# Tuning a minibinder against a RelE/StbE family toxin

The starting design was a 75-residue minibinder that laid two helices and an N-terminal loop across a largely helical face of its target, a RelE/StbE family addiction module toxin from Verrucomicrobiota.

Target sequence: MDFKVIWTPRGLESLRSALEYVAERNPDAAARLGTAILRGVGRLEQFPHLGHVFHKLGRDDVREMPVRPYRVFYRVIEPQRVVYVLTVWHGARQEPDFQGDDIQ

Starting design: MDIDYEQDLSGLSPEEQLKIKKNDFIAYIEYLKKMLKNIIEYPKSTKEEKKQAKKLKKLILKLEKNYIKRFKKSQ

A model of the two together, with the target as the first chain:
């Protein structure tokens, strides 16, 4: 059975911010980035463990998947078979800080 | 499993590669528009979810419009 992929508000906002930043410089690159992110996230329906565990949180349920130069952070909730897309993050930035509200 | 969206069409002509990339882009954009519409219209969606979905939808429509224009001009 496939996992349900749900975008959090932070996930949606960060996707928009990333696409807008790239589009200001090259609209065609933004379209390609958006397509790549959505294709990668779409695969999480069948392969929720495709990305690797983000160990810095001290938990095993937050993973990341590269869509260069970005990193897509997501959380896998096995009992409910749900993936939450948490944020789209540029790889050159200091790693994101996740608060309790981000990881519900 | 390959997340590289521009790799491995080398056996096809430039025209065939461009058609495939355009069709892939259109399919994913339509999927995204449907997902965002569902979030906006779902009664249990939070105010923040609807707000962010509406902002992203506006951007995606702009990107789609610009992509189609540039594809026509690059032919």
């Amino acid at each position: 059975m496939d996992f349900k992929v749900i975008w959090t508000p932070r996930g949606l906002e960060s996707l928009r911010s990333a696409l807008e930043y790239v589009a200001e410089r090259n609209p065609d690159a933004a379209a390609r980035l958006g397509t790549a992110i959505l294709r990668g996230v779409g695969r999480l329906e069948q392969f929720p463990h495709l990305g690797h565990v983000f160990h810095k949180l001290g938990r095993d349920d937050v993973r990341e998947m590269p869509v260069r130069p970005y990193r897509v952070f997501y959380r896998v909730i096995e009992p409910q078979r749900v993936v939450y897309v948490l944020t789209v993050w540029h790889g050159a930035r200091q790693e994101p800080d996740f608060q309790g509200d981000d990881i519900q | 499993m390959d997340i590289d969206y521009e790799q491995d069409l080398s056996g096809l002509s430039p025209e065939e590669q461009l058609k495939i990339k355009k069709n892939d882009f259109i399919a994913y954009i339509e999927y995204l528009k449907k997902m965002l519409k569902n979030i906006i219209e779902y009664p249990k969606s939070t105010k923040e979810e609807k707000k962010q979905a509406k902002k992203l939808k506006k951007l995606i429509l702009k990107l789609e419009k610009n992509y189609i224009k540039r594809f026509k001009k690059s032919q």

All structures here were modelled, so every effect on binding is a prediction, not a measurement.

On the binder's first helix, Phe25, Tyr28, Leu32 and Met35 covered target Ala31, Thr35, Leu38 and Trp7, while Asp24 formed a salt bridge with target Arg39. The second helix ran along the target from Pro9 to Glu20, and its Arg70 paired with target Asp28. Below, residues belong to the binder unless assigned to the target. The baseline means the best design so far, initially this one.

## Phe25Met and Leu59Phe

Phe25, in the first helix, rested on target Ala31, and Leu59, in the second, lay against target Arg16, Leu19 and Glu20. Changing them to methionine and phenylalanine, respectively, was predicted to be advantageous, and both mutations entered the baseline.

Met25 added target Pro27, while Phe59 traded target Arg16 for Ala23. Longer reach may have improved packing, though neither mutation was tested alone.

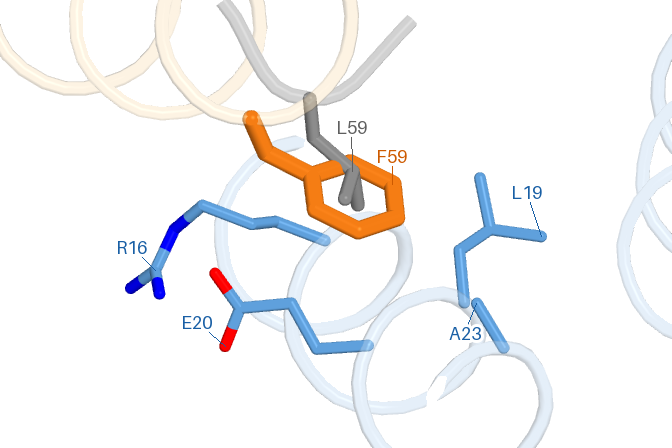
Leu59Phe near target Arg16, Leu19, Glu20 and Ala23, with the old side chain gray, the new one orange and target residues blue. Each close-up shows one of several predicted models, with close polar atoms joined by dashes; some don't hold up in repeat predictions, and the text doesn't count them.

## Gln52Phe and Ala53Leu

This mutant enlarged two second-helix neighbours: Gln52, which contacted target Pro9, Leu12 and Glu13, and Ala53, which grazed that same leucine. It was expected to be a far weaker binder and was discarded.

It could not be placed reliably on the target. Perhaps there was too little room for the added bulk.

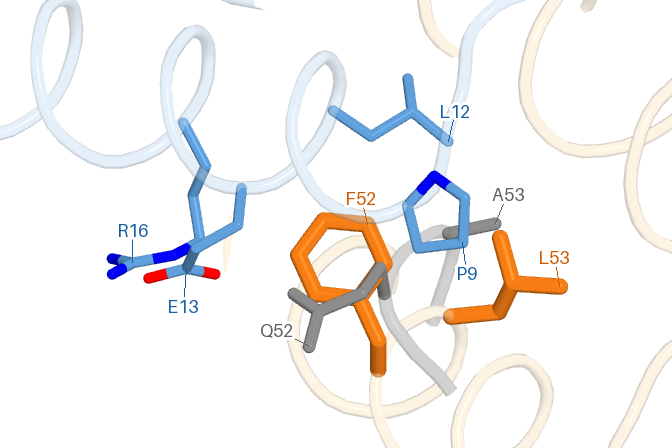
Gln52Phe and Ala53Leu beside target Pro9, Leu12, Glu13 and Arg16.

## Tyr28Thr and Gln52Asp

In the baseline, Tyr28 lay over target Leu19, Ala30, Ala31 and Gly34. It became threonine, while Gln52, by target Pro9 and Glu13, became aspartate. The pair was predicted to be severely damaging, so the baseline stood.

No dependable pose emerged. Losing the ring, or putting a short acid near target Glu13, could have been responsible.

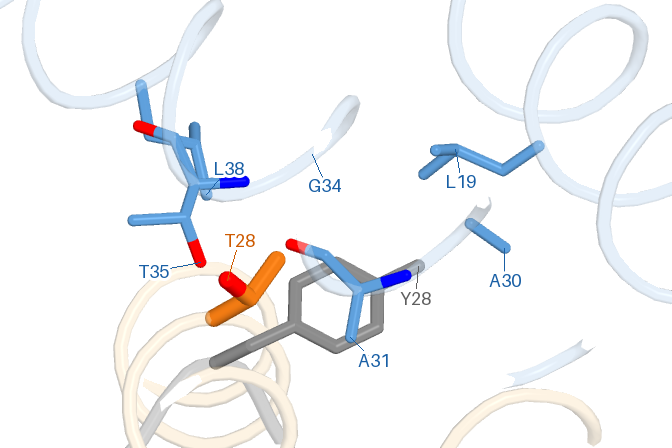
Tyr28Thr laid onto the earlier pose, with target Leu19, Ala30, Ala31 and Gly34.

## Asn66Glu

Asn66, on the second helix, had no lasting contact with the target. Glutamate there was expected to help, and it was carried forward.

Glu66 made no steady contact either, but the pose shifted. Gln7 met target Arg32, Lys21 paired with target Asp28, and Tyr28 gained a backbone hydrogen bond to target Thr35, while Gln52 and Leu56 lost some packing. The contacts did not reveal how the mutation caused this.

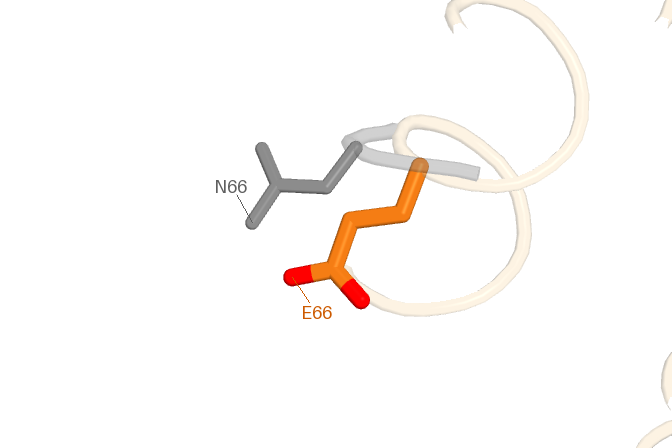
Asn66Glu, with no target residue near enough to draw.

## Met25Tyr and Glu49Leu

Met25 touched target Ala31, and Glu49, early in the second helix, touched target Pro9. Tyrosine and leucine in their places were predicted to be tolerated, without displacing the baseline.

Both kept the same partners, suggesting that these contacts were not very selective.

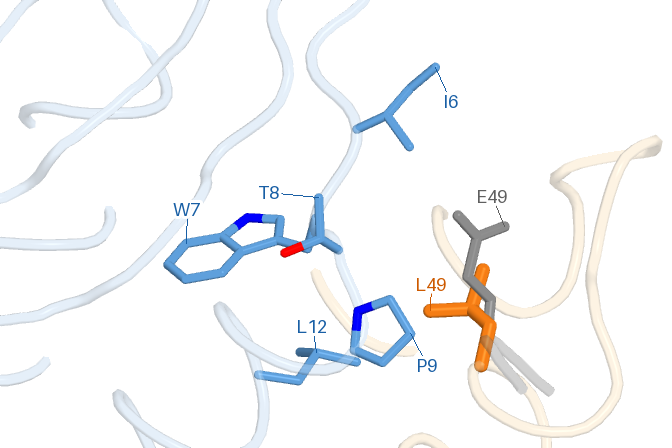
Glu49Leu near target Trp7, Pro9 and Leu12.

## Asp4Glu and Leu32Phe

Loop residue Asp4, which had a backbone hydrogen bond to target Arg32, became glutamate, and Leu32, against target Leu38, became phenylalanine. Together they were expected to hurt badly, and neither was kept.

Glu4 only brushed target Arg43, while Phe32 added target Leu15. The binder shifted and lost the salt bridge from Lys21 to target Asp28. The larger ring may have levered it out of position, although the loop mutation could also have contributed.

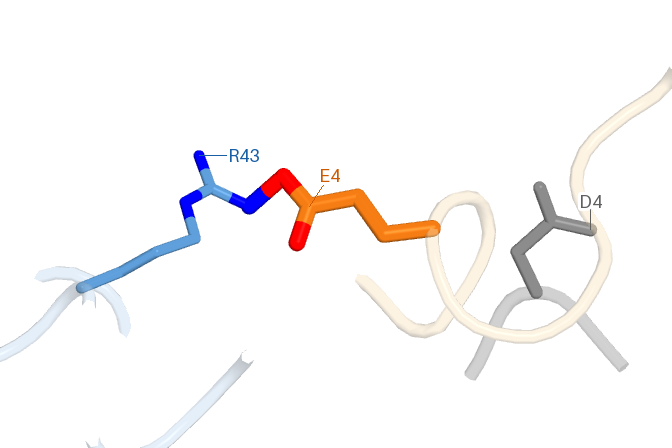
Asp4Glu near target Arg43, with the old binder laid onto the new pose.

## Asp2Ser and Leu56Met

Asp2, in the loop, had no regular partner, and Leu56, in the second helix, scarcely reached target Arg16. With serine and methionine there, the mutant was expected to be a much weaker binder and was set aside.

Ser2 remained unengaged, and Met56 settled against target Leu15 and Arg16, but in a different binding pose. That local gain possibly came at the expense of the overall fit.

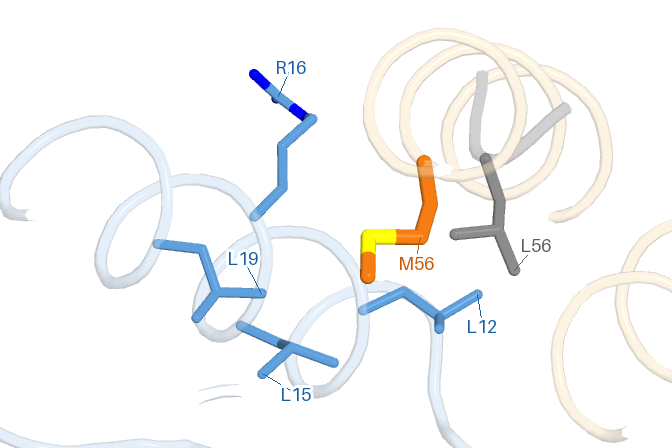
Leu56Met among target Leu12, Leu15, Arg16 and Leu19.

## Lys21Arg and Tyr28Ile

On the first helix, arginine replaced Lys21, the partner of target Asp28, and isoleucine replaced Tyr28, which covered target Leu19, Ala31 and Gly34. This was predicted to be damaging, and the baseline stayed.

Arg21 kept the salt bridge but sat near the like-charged target Arg32. Ile28 still packed but lacked the backbone hydrogen bond, and in the shifted pose Tyr31 lost its hydrogen bond to target Arg39. Repulsion and the lost bonds were both plausible costs.

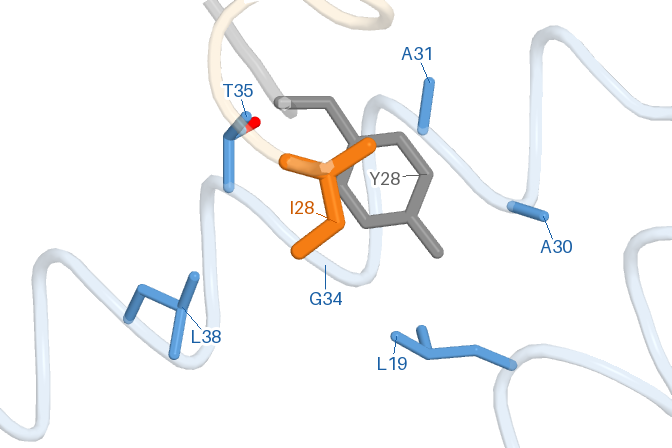
Tyr28Ile with target Leu19, Ala31, Gly34, Thr35 and Leu38.

## Gln52Glu

Gln52 now leaned on target Pro9 and Leu12 and hydrogen-bonded to target Arg16. The similarly shaped glutamate was predicted to be tolerated, but the baseline retained glutamine.

Glu52 preserved the packing and formed a salt bridge with target Arg16, while lying close to target Glu13. Attraction and repulsion may have roughly cancelled.

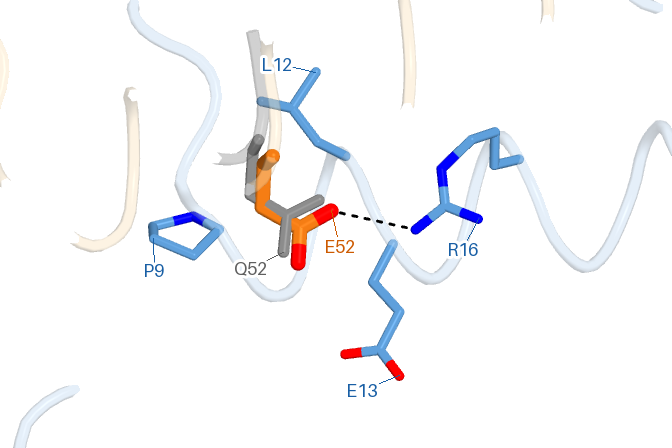
Gln52Glu beside target Pro9, Leu12, Glu13 and Arg16.

## Met35Leu and Glu49Ala

Met35 reached from the first helix into a hydrophobic patch of target Trp7, Leu12, Leu15 and Leu38, while Glu49 rested on target Pro9. Substituting leucine and alanine gave what was expected to be a stronger binder, which became the baseline.

Leu35 contacted only target Trp7 and Leu12, and Ala49 skimmed target Pro9 and Leu12. Elsewhere, Tyr5 gained target Arg32 and Leu33, and Tyr28 gained target Ala30. Leucine's lower flexibility or alanine's preference for helices might explain the benefit.

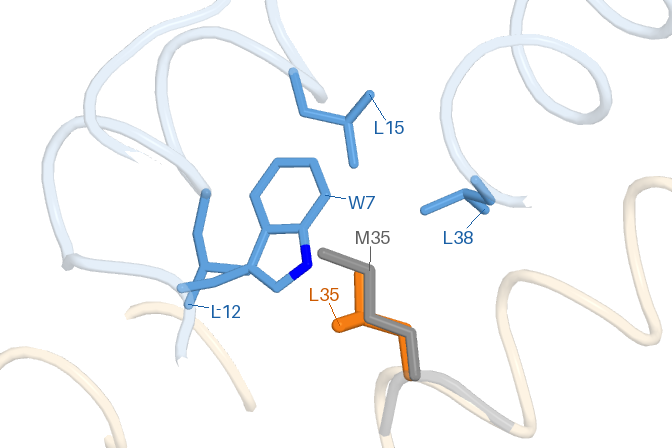
Met35Leu with target Trp7, Leu12, Leu15 and Leu38.

## Tyr28Gly and Tyr42Asp

Tyr28, over target Leu19, Ala30, Ala31 and Gly34, became glycine. Tyr42, in the loop between the helices, lay on target strand residues Lys4 and Ile6 and became aspartate. The combination was predicted to be highly damaging and was dropped.

Its placement on the target was uncertain. Removing both rings probably sacrificed packing, and glycine may also have loosened the helix.

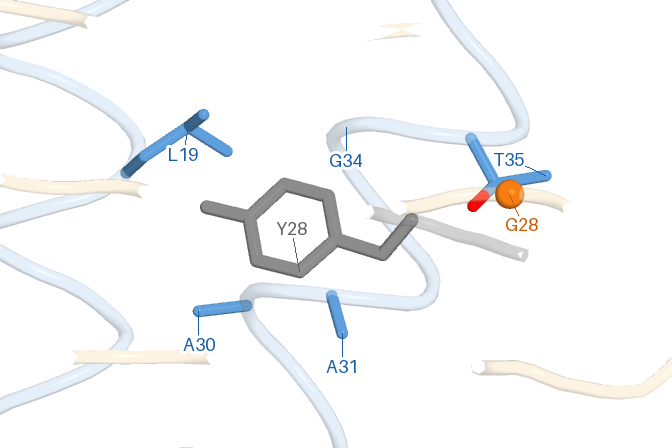
Tyr28Gly near target Leu19, Ala30, Ala31, Gly34 and Thr35.

## Tyr28His

Here Tyr28, on that same patch around target Ala31, was the only residue changed. Histidine was expected to make little difference, and tyrosine stayed in the baseline.

His28 lost target Ala30 but held target Leu19, Ala31 and Gly34, along with the backbone hydrogen bond to target Thr35. A smaller flat ring apparently sufficed, even without tyrosine's hydroxyl.

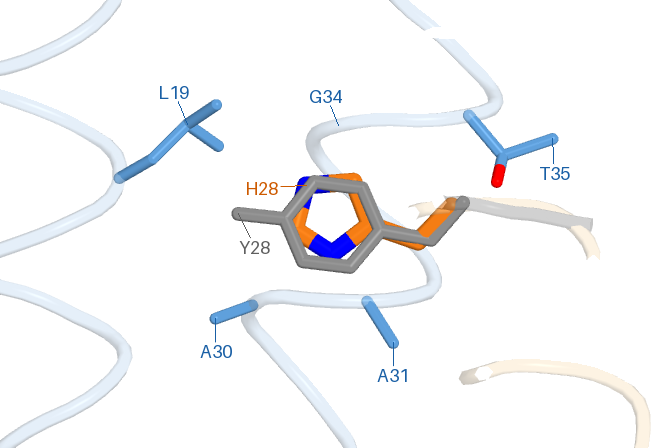
Tyr28His near target Leu19, Ala30, Ala31, Gly34 and Thr35.

## Ala27Val and Tyr42Asp

Ala27, on the first helix, lightly touched target Thr35, while Tyr42 covered target Lys4 and Ile6. Valine and aspartate at these sites were expected to hurt greatly, leaving the baseline unchanged.

The mutant had no trustworthy pose. Suspicion again fell on Tyr42Asp, but valine, which suits helices poorly, could have shared the blame.

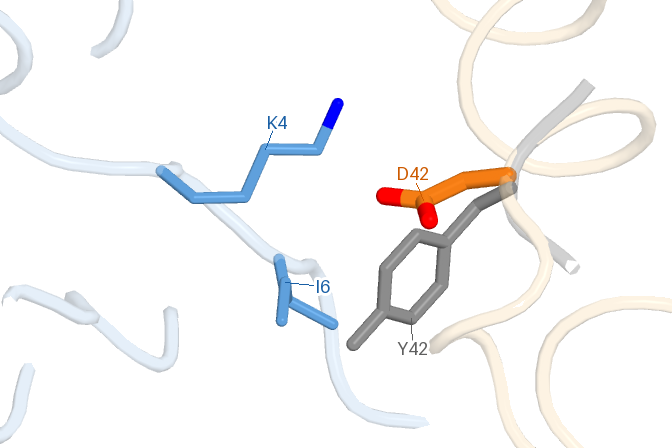
Tyr42Asp laid onto the earlier pose, beside target Lys4 and Ile6.

## Tyr31Glu and Tyr42Asp

Tyr31, in the first helix, spanned target Thr35, Leu38 and Arg39, hydrogen-bonding to the arginine. It became glutamate, and Tyr42, on target Lys4 and Ile6, became aspartate. A far weaker binder was expected, and the mutant was rejected.

Glu31 formed a salt bridge with target Arg39 but lost the packing, and Asp42 found no stable partner. The charge pair seemingly could not replace the aromatic surfaces.

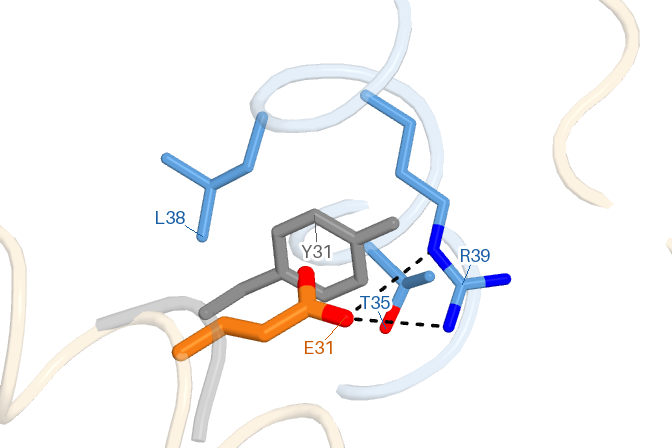
Tyr31Glu with target Thr35, Leu38 and Arg39.

## Ile39Val and Thr46Ser

Ile39, in the first helix, contacted target Leu12, and loop residue Thr46 just reached target Pro9. Trimming them to valine and serine was predicted to be tolerated, though neither mutation was adopted.

Both contacts persisted, so the missing methyl groups probably contributed little.

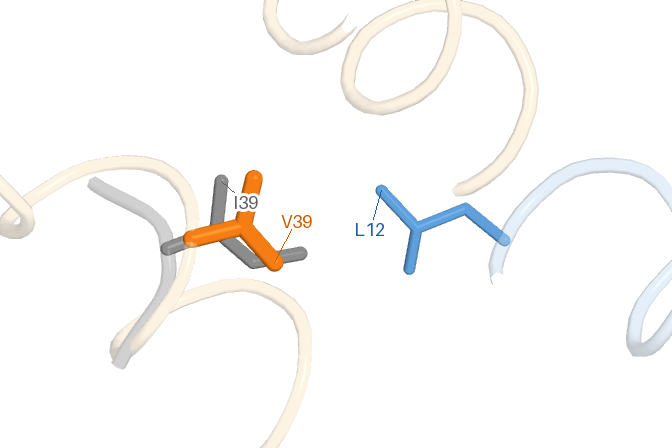
Ile39Val beside target Leu12.

## Tyr28Ser and Ala49Glu

Serine replaced Tyr28 over target Leu19, Ala30, Ala31 and Gly34, while Ala49, at the edge of target Pro9 and Leu12, reverted to glutamate. These mutations were predicted to be very damaging and were not retained.

Ser28 contacted only target Thr35, and Glu49 returned to target Pro9. The pose shifted, and the N-terminal loop lost contacts. The missing ring seemed the likelier cause, since earlier baselines had accommodated Glu49.

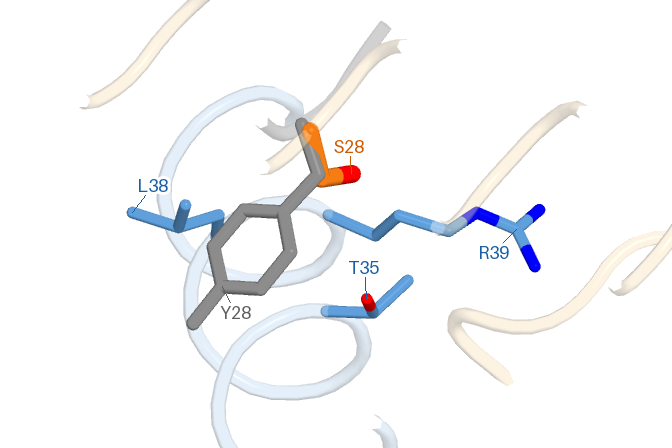
Tyr28Ser near target Thr35, Leu38 and Arg39, with the old binder laid onto the new pose.

## The final design and what the target favored

The best design carried Phe25Met, Met35Leu, Glu49Ala, Leu59Phe and Asn66Glu. It had a confidently modelled interface and was expected to be a far stronger binder than the starting design.

Final design: MDIDYEQDLSGLSPEEQLKIKKNDMIAYIEYLKKLLKNIIEYPKSTKEAKKQAKKLKKFILKLEKEYIKRFKKSQ

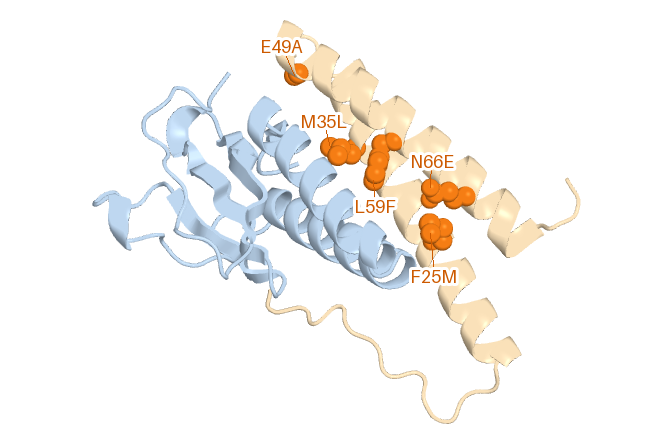
The final complex, with the target pale blue, the binder pale orange and side chains that differ from the start as orange spheres.

The predictions favored aromatic side chains spread along the interface. The clearest case was a flat ring, tyrosine or histidine, at position 28 over target Leu19, Ala31 and Gly34. Tyr5 covered target Arg32 and Leu33, Tyr31 met target Leu38 and Arg39, Tyr42 lay on the target's strand, and Phe59 rested on target Leu19. Aliphatic residues at 32, 35 and 39 suited the patch of target Trp7, Leu12 and Leu38.

Among polar residues, the predictions favored glutamine or glutamate at 52 beside target Arg16, positive charges at 21 and 70 facing target Asp28, and glutamate at 66 despite its lack of steady contact.

They disfavored removing the ring at 28, placing acids at 31 and 42, and adding bulk at 52 and 53, as well as the pose-altering pairs containing Leu32Phe or Leu56Met. Each of these warnings came from paired mutations, so the blame for any single one remained an inference.